# Reading a nanobody interface on a Transfer Agent protein

The surface this nanobody covers on its target, a Transfer Agent protein from Hyphomicrobiales, is mostly helical, with loops and a stretch of strand at its margins. All structures and binding effects here are computed rather than measured, so they may be mistaken.

Target: MANKYRGEIDAKFDGRTYTLCLTLGALAELESAFEVDNLLDLTERFRQGSFRADDMIRILGAGLRGGGHCLSNDDVAEIRADGGITGIATCVSELLNATFASDEVIIPPQNAPESAPINQ

Starting nanobody: QVQLQESGGGLVQAGGSLRLSCAASGSIVSRYAMDWDRQAPGKQRELVATILMLGFLIYADSVKGRFTISRDNAKNTVYLQMNSLKPEDTAVYYCNAHRLSPGGDLERYWGQGTQVTVSS

In silico complex, binder last:
């Protein structure tokens, strides 16, 4: 399902599992929508308490489309997730973390048999 | 196993301040979303504040500008600074930690709660 080395995550919405990914196209979409030069500037804005539901819709929508799902932001606004708003917020935060942390040295064992990817 | 312990509750007069602490076992505060929820007698549990793994902040409208959530990763502790307290803030306050499992299910762990009582 999700390949964490590609910055993918799985999340359940309306009882169905979706794979989300912030592809280069998704990143460009978000930079344009938020009028930022890069998403690292956007994360600092969110750390200062300006993280709103509309921000989550935009990021979730870009991630769902990057994961191959044909959902508009209007469709995303109607999504129901376990845990409600904090569940959605956690999904968005984990999607962004998977995108930025994929550049970190999270290397699977070089000589080990094929196994599940190592999370942090 | 994730274990959470709240402290810092008590009795305070309206207009006063309290600081709640949530100590976590292990080094999980930086790797999980951390919430404060509250439940008054006979009422449903409600979200108060969330700090996400990237530091993004969410507050309930009823506490914006009065409460501040923060965390100290070195101490593996989350705080809730509560200012300008009102009698309607009286409740048991719960800390919880949550994240997405690899399959996209929401994992959530709760503390035992701490009583906050605001007298008029």
């Amino acid at each position: 399902m999700a390949n964490k080395y590609r910055g993918e995550i799985d999340a359940k919405f309306d009882g169905r599992t979706y794979t989300l990914c912030l592809t280069l196209g998704a990143l460009a979409e978000l930079e344009s929508a938020f009028e930022v030069d890069n998403l690292l500037d956007l994360t600092e804005r969110f750390r200062q308490g300006s993280f709103r539901a509309d921000d989550m819709i935009r990021i979730l929508g870009a991630g769902l489309r990057g994961g191959g799902h044909c959902l508009s932001n209007d469709d995303v606004a109607e999504i129901r997730a376990d845990g409600g708003i904090t569940g959605i917020a956690t999904c968005v935060s984990e999607l962004l973390n998977a995108t930025f942390a994929s550049d970190e040295v999270i290397i699977p064992p070089q000589n080990a048999p094929e196994s599940a990817p190592i999370n942090q | 196993q994730v274990q959470l312990q709240e402290s810092g509750g008590g009795l305070v007069q309206a207009g006063g301040s309290l600081r709640l602490s949530c100590a976590a076992s292990g080094s999980i505060v930086s790797r999980y979303a951390m919430d404060w929820d509250r439940q008054a007698p006979g009422k449903q549990r409600e979200l108060v504040a969330t700090i996400l793994m990237l530091g993004f902040l969410i507050y309930a409208d009823s506490v914006k500008g009065r409460f501040t959530i923060s965390r100290d990763n070195a101490k593996n502790t989350v705080y809730l600074q509560m200012n300008s307290l009102k009698p309607e803030d009286t409740a048991v306050y719960y800390c919880n930690a949550h994240r997405l499992s690899p399959g996209g299910d929401l994992e959530r762990y709760w503390g035992q709660g701490t009583q906050v009582t605001v007298s008029s």

Residues are numbered sequentially along each chain, not by an antibody scheme. At the start, the binder's CDR2 loop lies against target F46, F51 and L96, while CDR3 reaches from target T86 and E94 to K12. Each round edits the binder and compares it with the reference, the best design so far.

## CDR2 and the target's aromatic patch

What does L57->I + I58->Y do? Binder L57 only grazes target F46, R47, G49 and F51, and I58 rests on F51. The pair is computed to be favorable and becomes the reference. I57 makes a backbone-to-backbone hydrogen bond with target F46 and lies against G49, while Y58 spreads over F51, R52, M56 and I85. Nearby, binder M53 gains packing and a backbone hydrogen bond with target S93, and L54 reaches target F100, though binder L47 leaves T86. A broader ring and a better seated loop probably help, but the two edits cannot be credited separately.

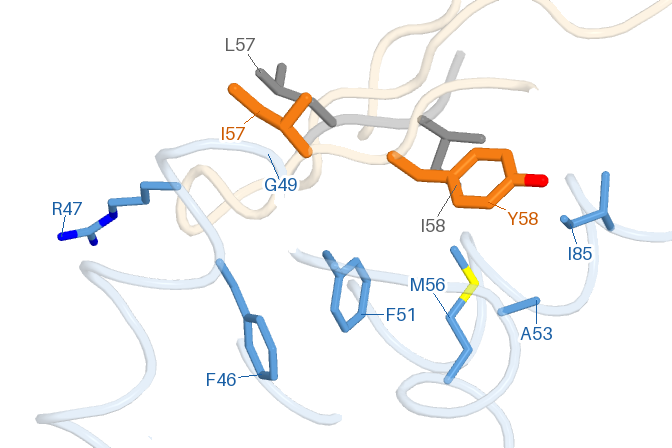
L57->I + I58->Y near target F46, G49, F51, M56 and I85, with old side chains gray, new ones orange and target residues blue. Here and below, any dashes link polar atoms that lie close in one sampled model; the text goes by what most predictions agree on, which may be fewer bonds.

How does F56->I + L100->I fare? Binder F56 sits among target T43, F46, F51 and L96. Binder L100 touches A11, T90, C91 and E94, with a backbone hydrogen bond to E94. The predicted effect is strongly negative, so the reference stays. The complex has no reliable placement from which to read new contacts. Both sites remain hydrophobic, which suggests that shape matters at one or both.

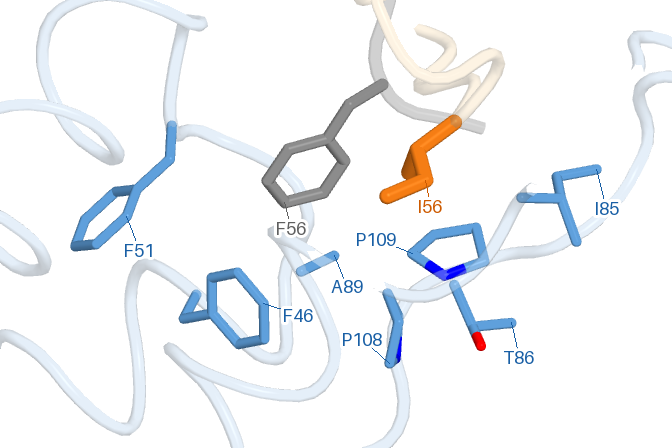
F56->I with target F46, F51, I85 and A89.

## CDR3 along the helix, with edits in CDR2

What follows from L106->T + R108->D? Binder L106 lies on target D82, G87 and T90, and R108 on T86. This variant is expected to be a much weaker binder and is set aside. Its position on the target is uncertain. Threonine offers less nonpolar surface, and aspartate brings negative charge toward a region containing target D82, so either could be responsible.

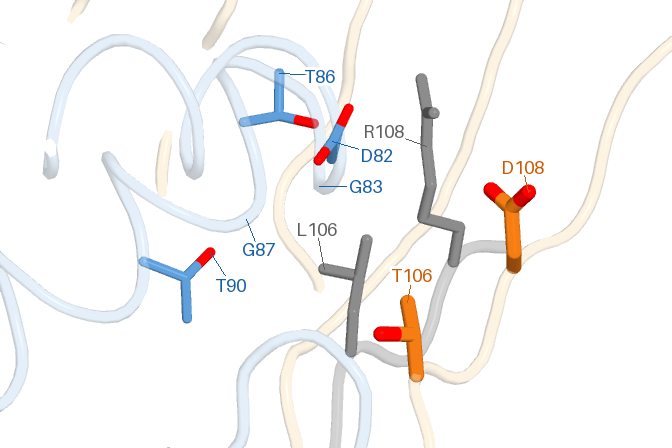
L106->T + R108->D beside target D82, T86, G87 and T90.

And F56->V + R108->T? Binder F56 occupies the patch around target F46 and F51, while R108 leans on T86. Together the edits are computed to be highly unfavorable, and no dependable pose emerges. Both side chains become shorter and branch close to the backbone, so they may fall short of their former partners.

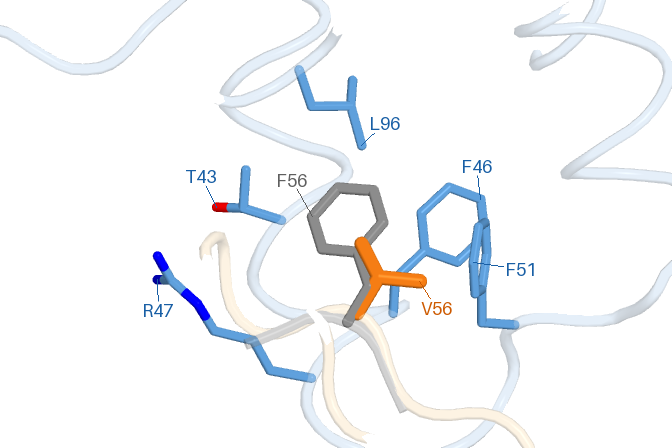
F56->V, laid onto the reference pose, with target T43, F46, F51 and L96.

What comes of G55->N + D105->F? Binder G55 brushes target F46 and R47, and D105 packs against K12 and forms a salt bridge with it. A large negative effect is predicted, with the binding arrangement unresolved. Phenylalanine cannot supply the salt bridge, and asparagine may crowd the CDR2 turn. This round cannot separate those explanations.

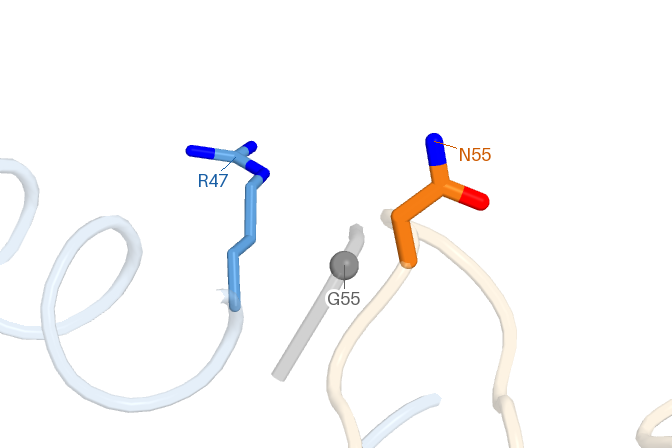
G55->N next to target R47.

How does the interface respond to G104->H + R108->L? Binder G104 shares a backbone-to-backbone hydrogen bond with target K12, and R108 contacts T86. Much weaker binding is expected, and the new contacts cannot be established. Histidine may obstruct the close approach of the two backbones, while leucine removes arginine's reach and charge.

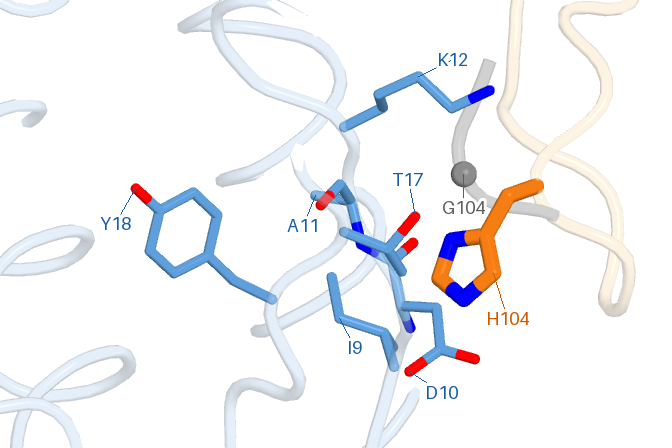
G104->H, laid onto the reference pose, near target D10, A11, K12 and T17.

What about L100->V + G104->L? Binder L100 lies between target A11 and the helix bearing T90, C91 and E94, and G104 bonds to the K12 backbone. The combination is computed to be very unfavorable, leaving the reference unchanged. There is no trustworthy pose, but valine could underfill one site while leucine overfills the other.

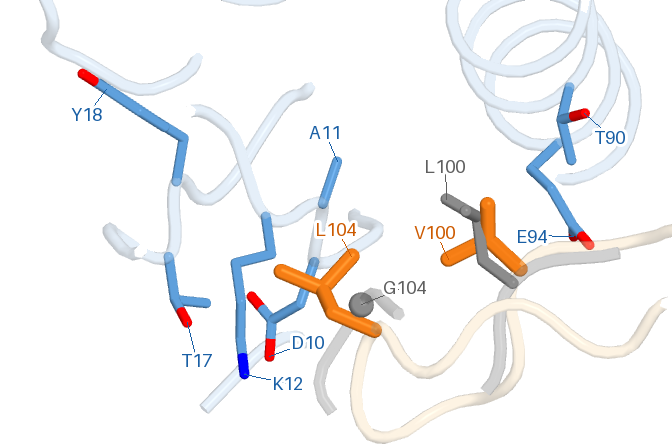
L100->V + G104->L, laid onto the reference pose, with target A11, K12, T90 and E94.

## CDR1 and the body of CDR2

What does I28->S do? Binder I28, in CDR1, has no steady contact with the target. The predicted effect is positive, and S28 joins the reference. Serine makes no lasting contact either, so the contacts do not explain the gain. An indirect effect on the loop's shape or exposed surface is possible.

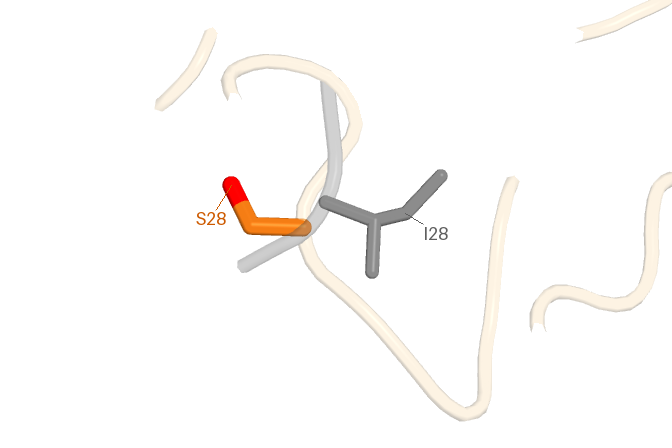
I28->S, with no target residue close enough to be drawn.

How does L54->G + Y58->G compare? Binder L54 packs against target L96, N97 and F100 and makes a backbone hydrogen bond to R47. Y58 now covers F51, R52, A53, M56 and I85. The variant is expected to bind far more weakly, and it cannot be placed with confidence. Two glycines remove substantial packing surface and probably loosen the loop as well.

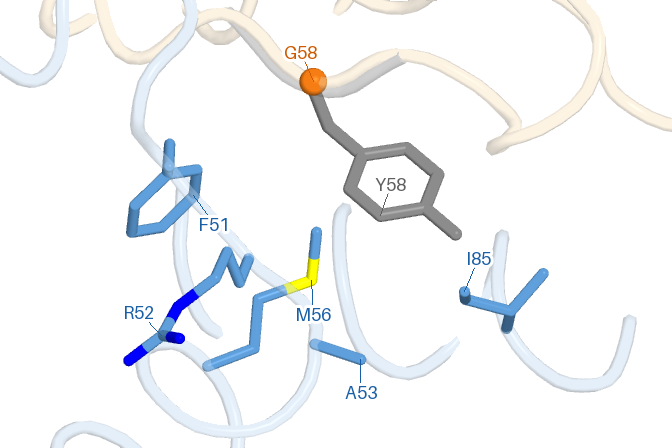
Y58->G, laid onto the reference pose, with target F51, R52, M56 and I85.

## CDR3 between helix and strand, and the CDR2 tip

What happens with H98->N + P102->D? Binder H98 touches target T86 and T90 and hydrogen-bonds to T90, whereas P102 barely reaches D10. These edits are computed to be favorable, and both enter the reference. N98 keeps only the packing against T90, and D102 skims target K4 and D10. With a hydrogen bond lost and no firm contact added, the contacts leave this improvement unexplained. Replacing proline might let the loop settle differently, but neither edit is tested alone.

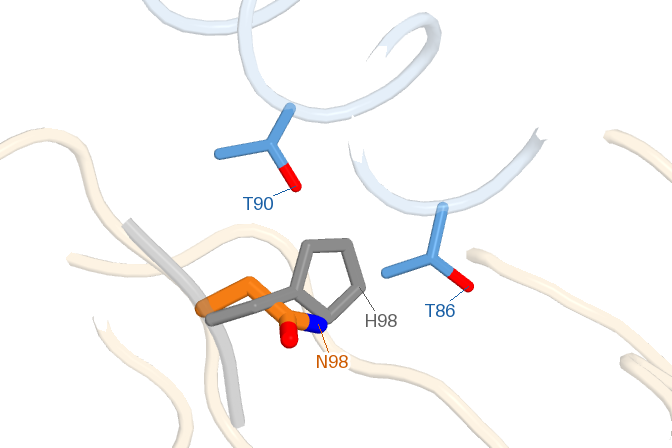
H98->N beside target T86 and T90.

What is the effect of L100->H + D102->Y? Binder L100 contacts target A11, T90, C91 and E94, and D102 sits loosely by K4 and D10. The predicted effect is sharply negative, so the earlier residues stay. No clear pose is available. A polar ring may fit leucine's site poorly, though the added bulk of tyrosine could also contribute.

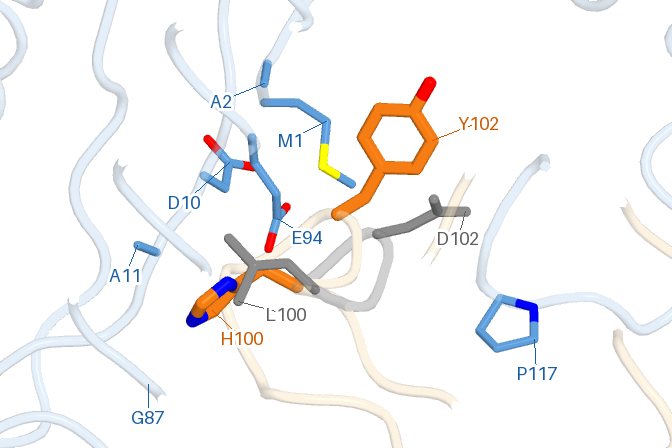
L100->H + D102->Y with target D10, A11, G87 and E94.

How does L54->R + L106->F turn out? Binder L54 rests on target L96, N97 and F100, with its backbone bond to R47, while L106 lies on G87 and T90. A far weaker binder is expected, with no settled placement. Arginine brings charge to a largely hydrophobic patch near target R47, and phenylalanine may be too broad for the close fit against the helix. Either could account for the loss.

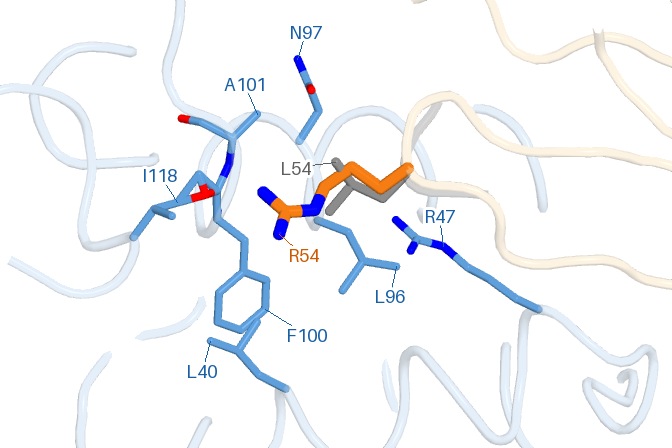
L54->R, laid onto the reference pose, near target R47, L96, N97 and F100.

## The strand edge and the hydrophobic contacts

What does G104->M do on its own? Binder G104 makes the backbone hydrogen bond with target K12. This single edit is computed to be strongly unfavorable, and the pose becomes uncertain. Together with the histidine and leucine variants, it suggests that there is little room for a bulky side chain, or that the loop needs a backbone shape that glycine adopts most easily.

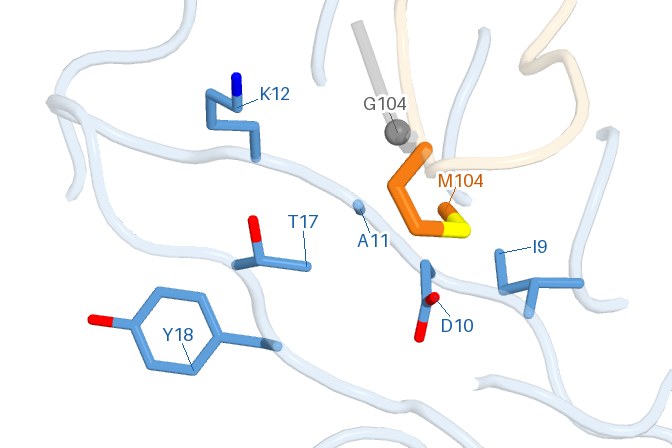
G104->M, laid onto the reference pose, with target D10, A11, K12 and T17.

And F56->S alone? Binder F56 nestles among target T43, F46, F51 and L96. The predicted effect is large and negative, with no reliable contacts to inspect. Serine gives up nearly all of the ring's nonpolar surface. The paired isoleucine and valine edits are consistent with the inference that this patch needs a large, flat side chain.

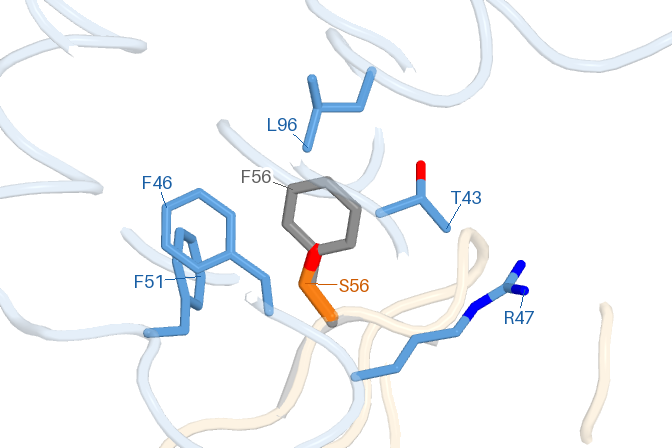
F56->S, laid onto the reference pose, among target T43, F46, F51 and L96.

What does L100->F change? Binder L100 packs on target A11, T90, C91 and E94 and bonds to E94 through its backbone. The variant is expected to be a much weaker binder, and its placement is doubtful. Size alone is an unlikely rule, since variants containing isoleucine, valine or histidine here also fare poorly, albeit alongside other edits. Leucine's particular length and branching probably suit the gap.

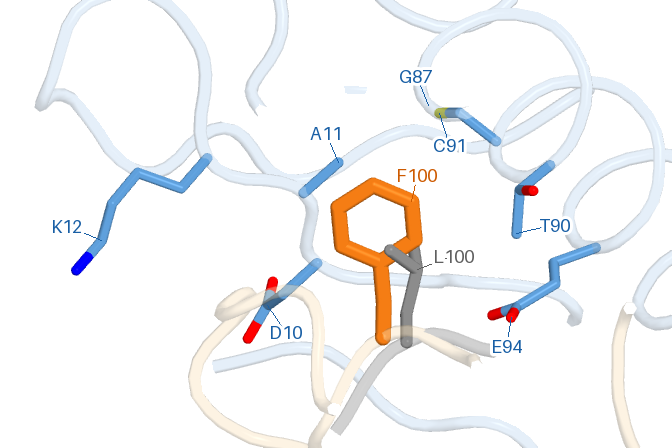
L100->F with target A11, T90, C91 and E94.

## CDR2 packing and the helix face

How does M53->Y + Y58->G fare? Binder M53 runs along target S93, E94 and N97, with a backbone hydrogen bond to S93. Y58 covers F51, R52, M56 and I85. The pair is computed to be highly unfavorable and yields no convincing pose. A rigid ring may follow the helix less well than flexible methionine, while glycine again strips away the tyrosine's packing. Their shares of the loss are unknown.

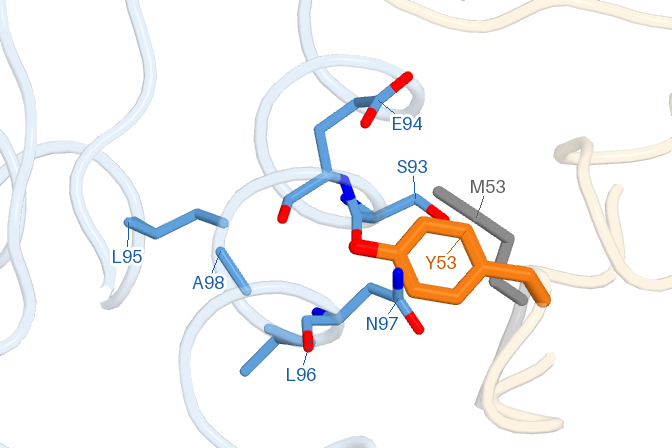
M53->Y, laid onto the reference pose, beside target S93, E94 and N97.

What results from G55->I + I57->P? Binder G55 lightly touches target F46 and R47. I57 lies against R47 and G49 and shares a backbone hydrogen bond with F46. Predicted binding is far weaker, and the arrangement is unresolved. Proline has no backbone NH to donate and restricts the chain, while isoleucine, like the earlier asparagine, may strain a turn suited to glycine.

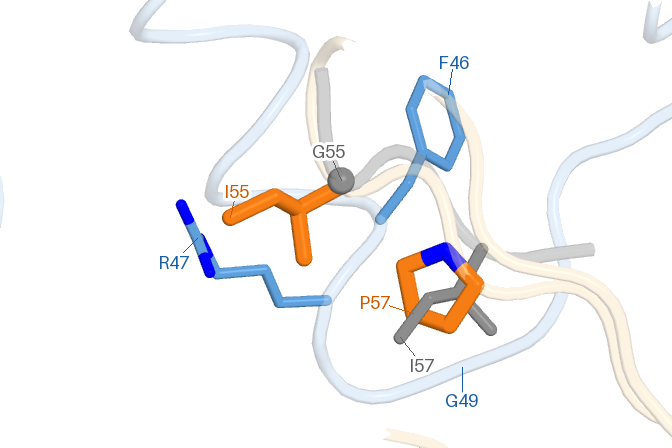
G55->I + I57->P near target F46, R47 and G49.

What does L106->D do? Binder L106 lies against target G87 and T90. The predicted effect is strongly negative, so the reference is kept. No secure pose shows where aspartate goes, but it replaces a nonpolar contact with a charge that is costly to shield from water. The paired threonine and phenylalanine edits also fit a preference for a medium-sized aliphatic side chain.

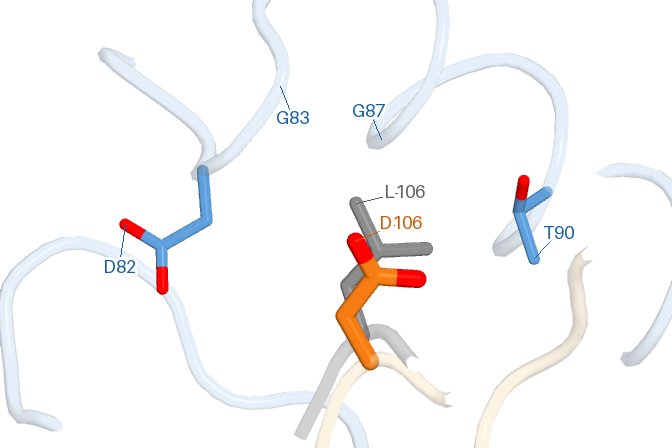
L106->D, laid onto the reference pose, with target D82, G87 and T90.

## What the target wants from a binder

The best design carries I28->S + L57->I + I58->Y + H98->N + P102->D. It is expected to be a much stronger binder than the start, and its interface is modelled with confidence.

Final nanobody: QVQLQESGGGLVQAGGSLRLSCAASGSSVSRYAMDWDRQAPGKQRELVATILMLGFIYYADSVKGRFTISRDNAKNTVYLQMNSLKPEDTAVYYCNANRLSDGGDLERYWGQGTQVTVSS

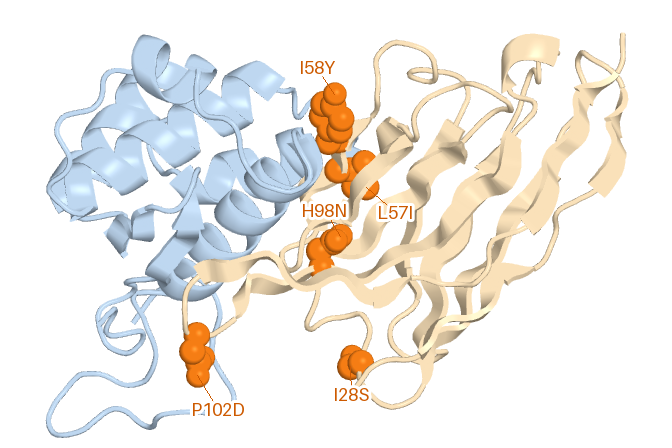
The whole final complex, with the target pale blue, the binder pale orange and side chains that differ from the start as orange spheres.

In CDR2, the predictions favor broad hydrophobic coverage supported by backbone hydrogen bonds. Binder F56 supplies an aromatic ring for target F46, F51 and L96, and Y58 extends the cover to M56 and I85. Nonpolar L52, M53 and L54 lie along the helix from target A89 to F100. Binder M53, L54 and I57 make backbone bonds to target S93, R47 and F46, respectively.

In CDR3, they favor leucine at binder positions 100 and 106, against the helix around target T90, and glycine at 104, where the backbone meets target K12. The best design also keeps acidic D105 paired with K12 and long R108 against T86, though neither is tested alone. Its small polar residues S28, N98 and D102 accompany predicted gains that their contacts do not explain.

The clearest things to avoid, each computed as a single edit, are serine at binder position 56, phenylalanine at 100, methionine at 104 and aspartate at 106. Paired edits suggest further caution about stripping the side chains from 54 and 58, adding charge at 54, enlarging G55 or placing proline at 57.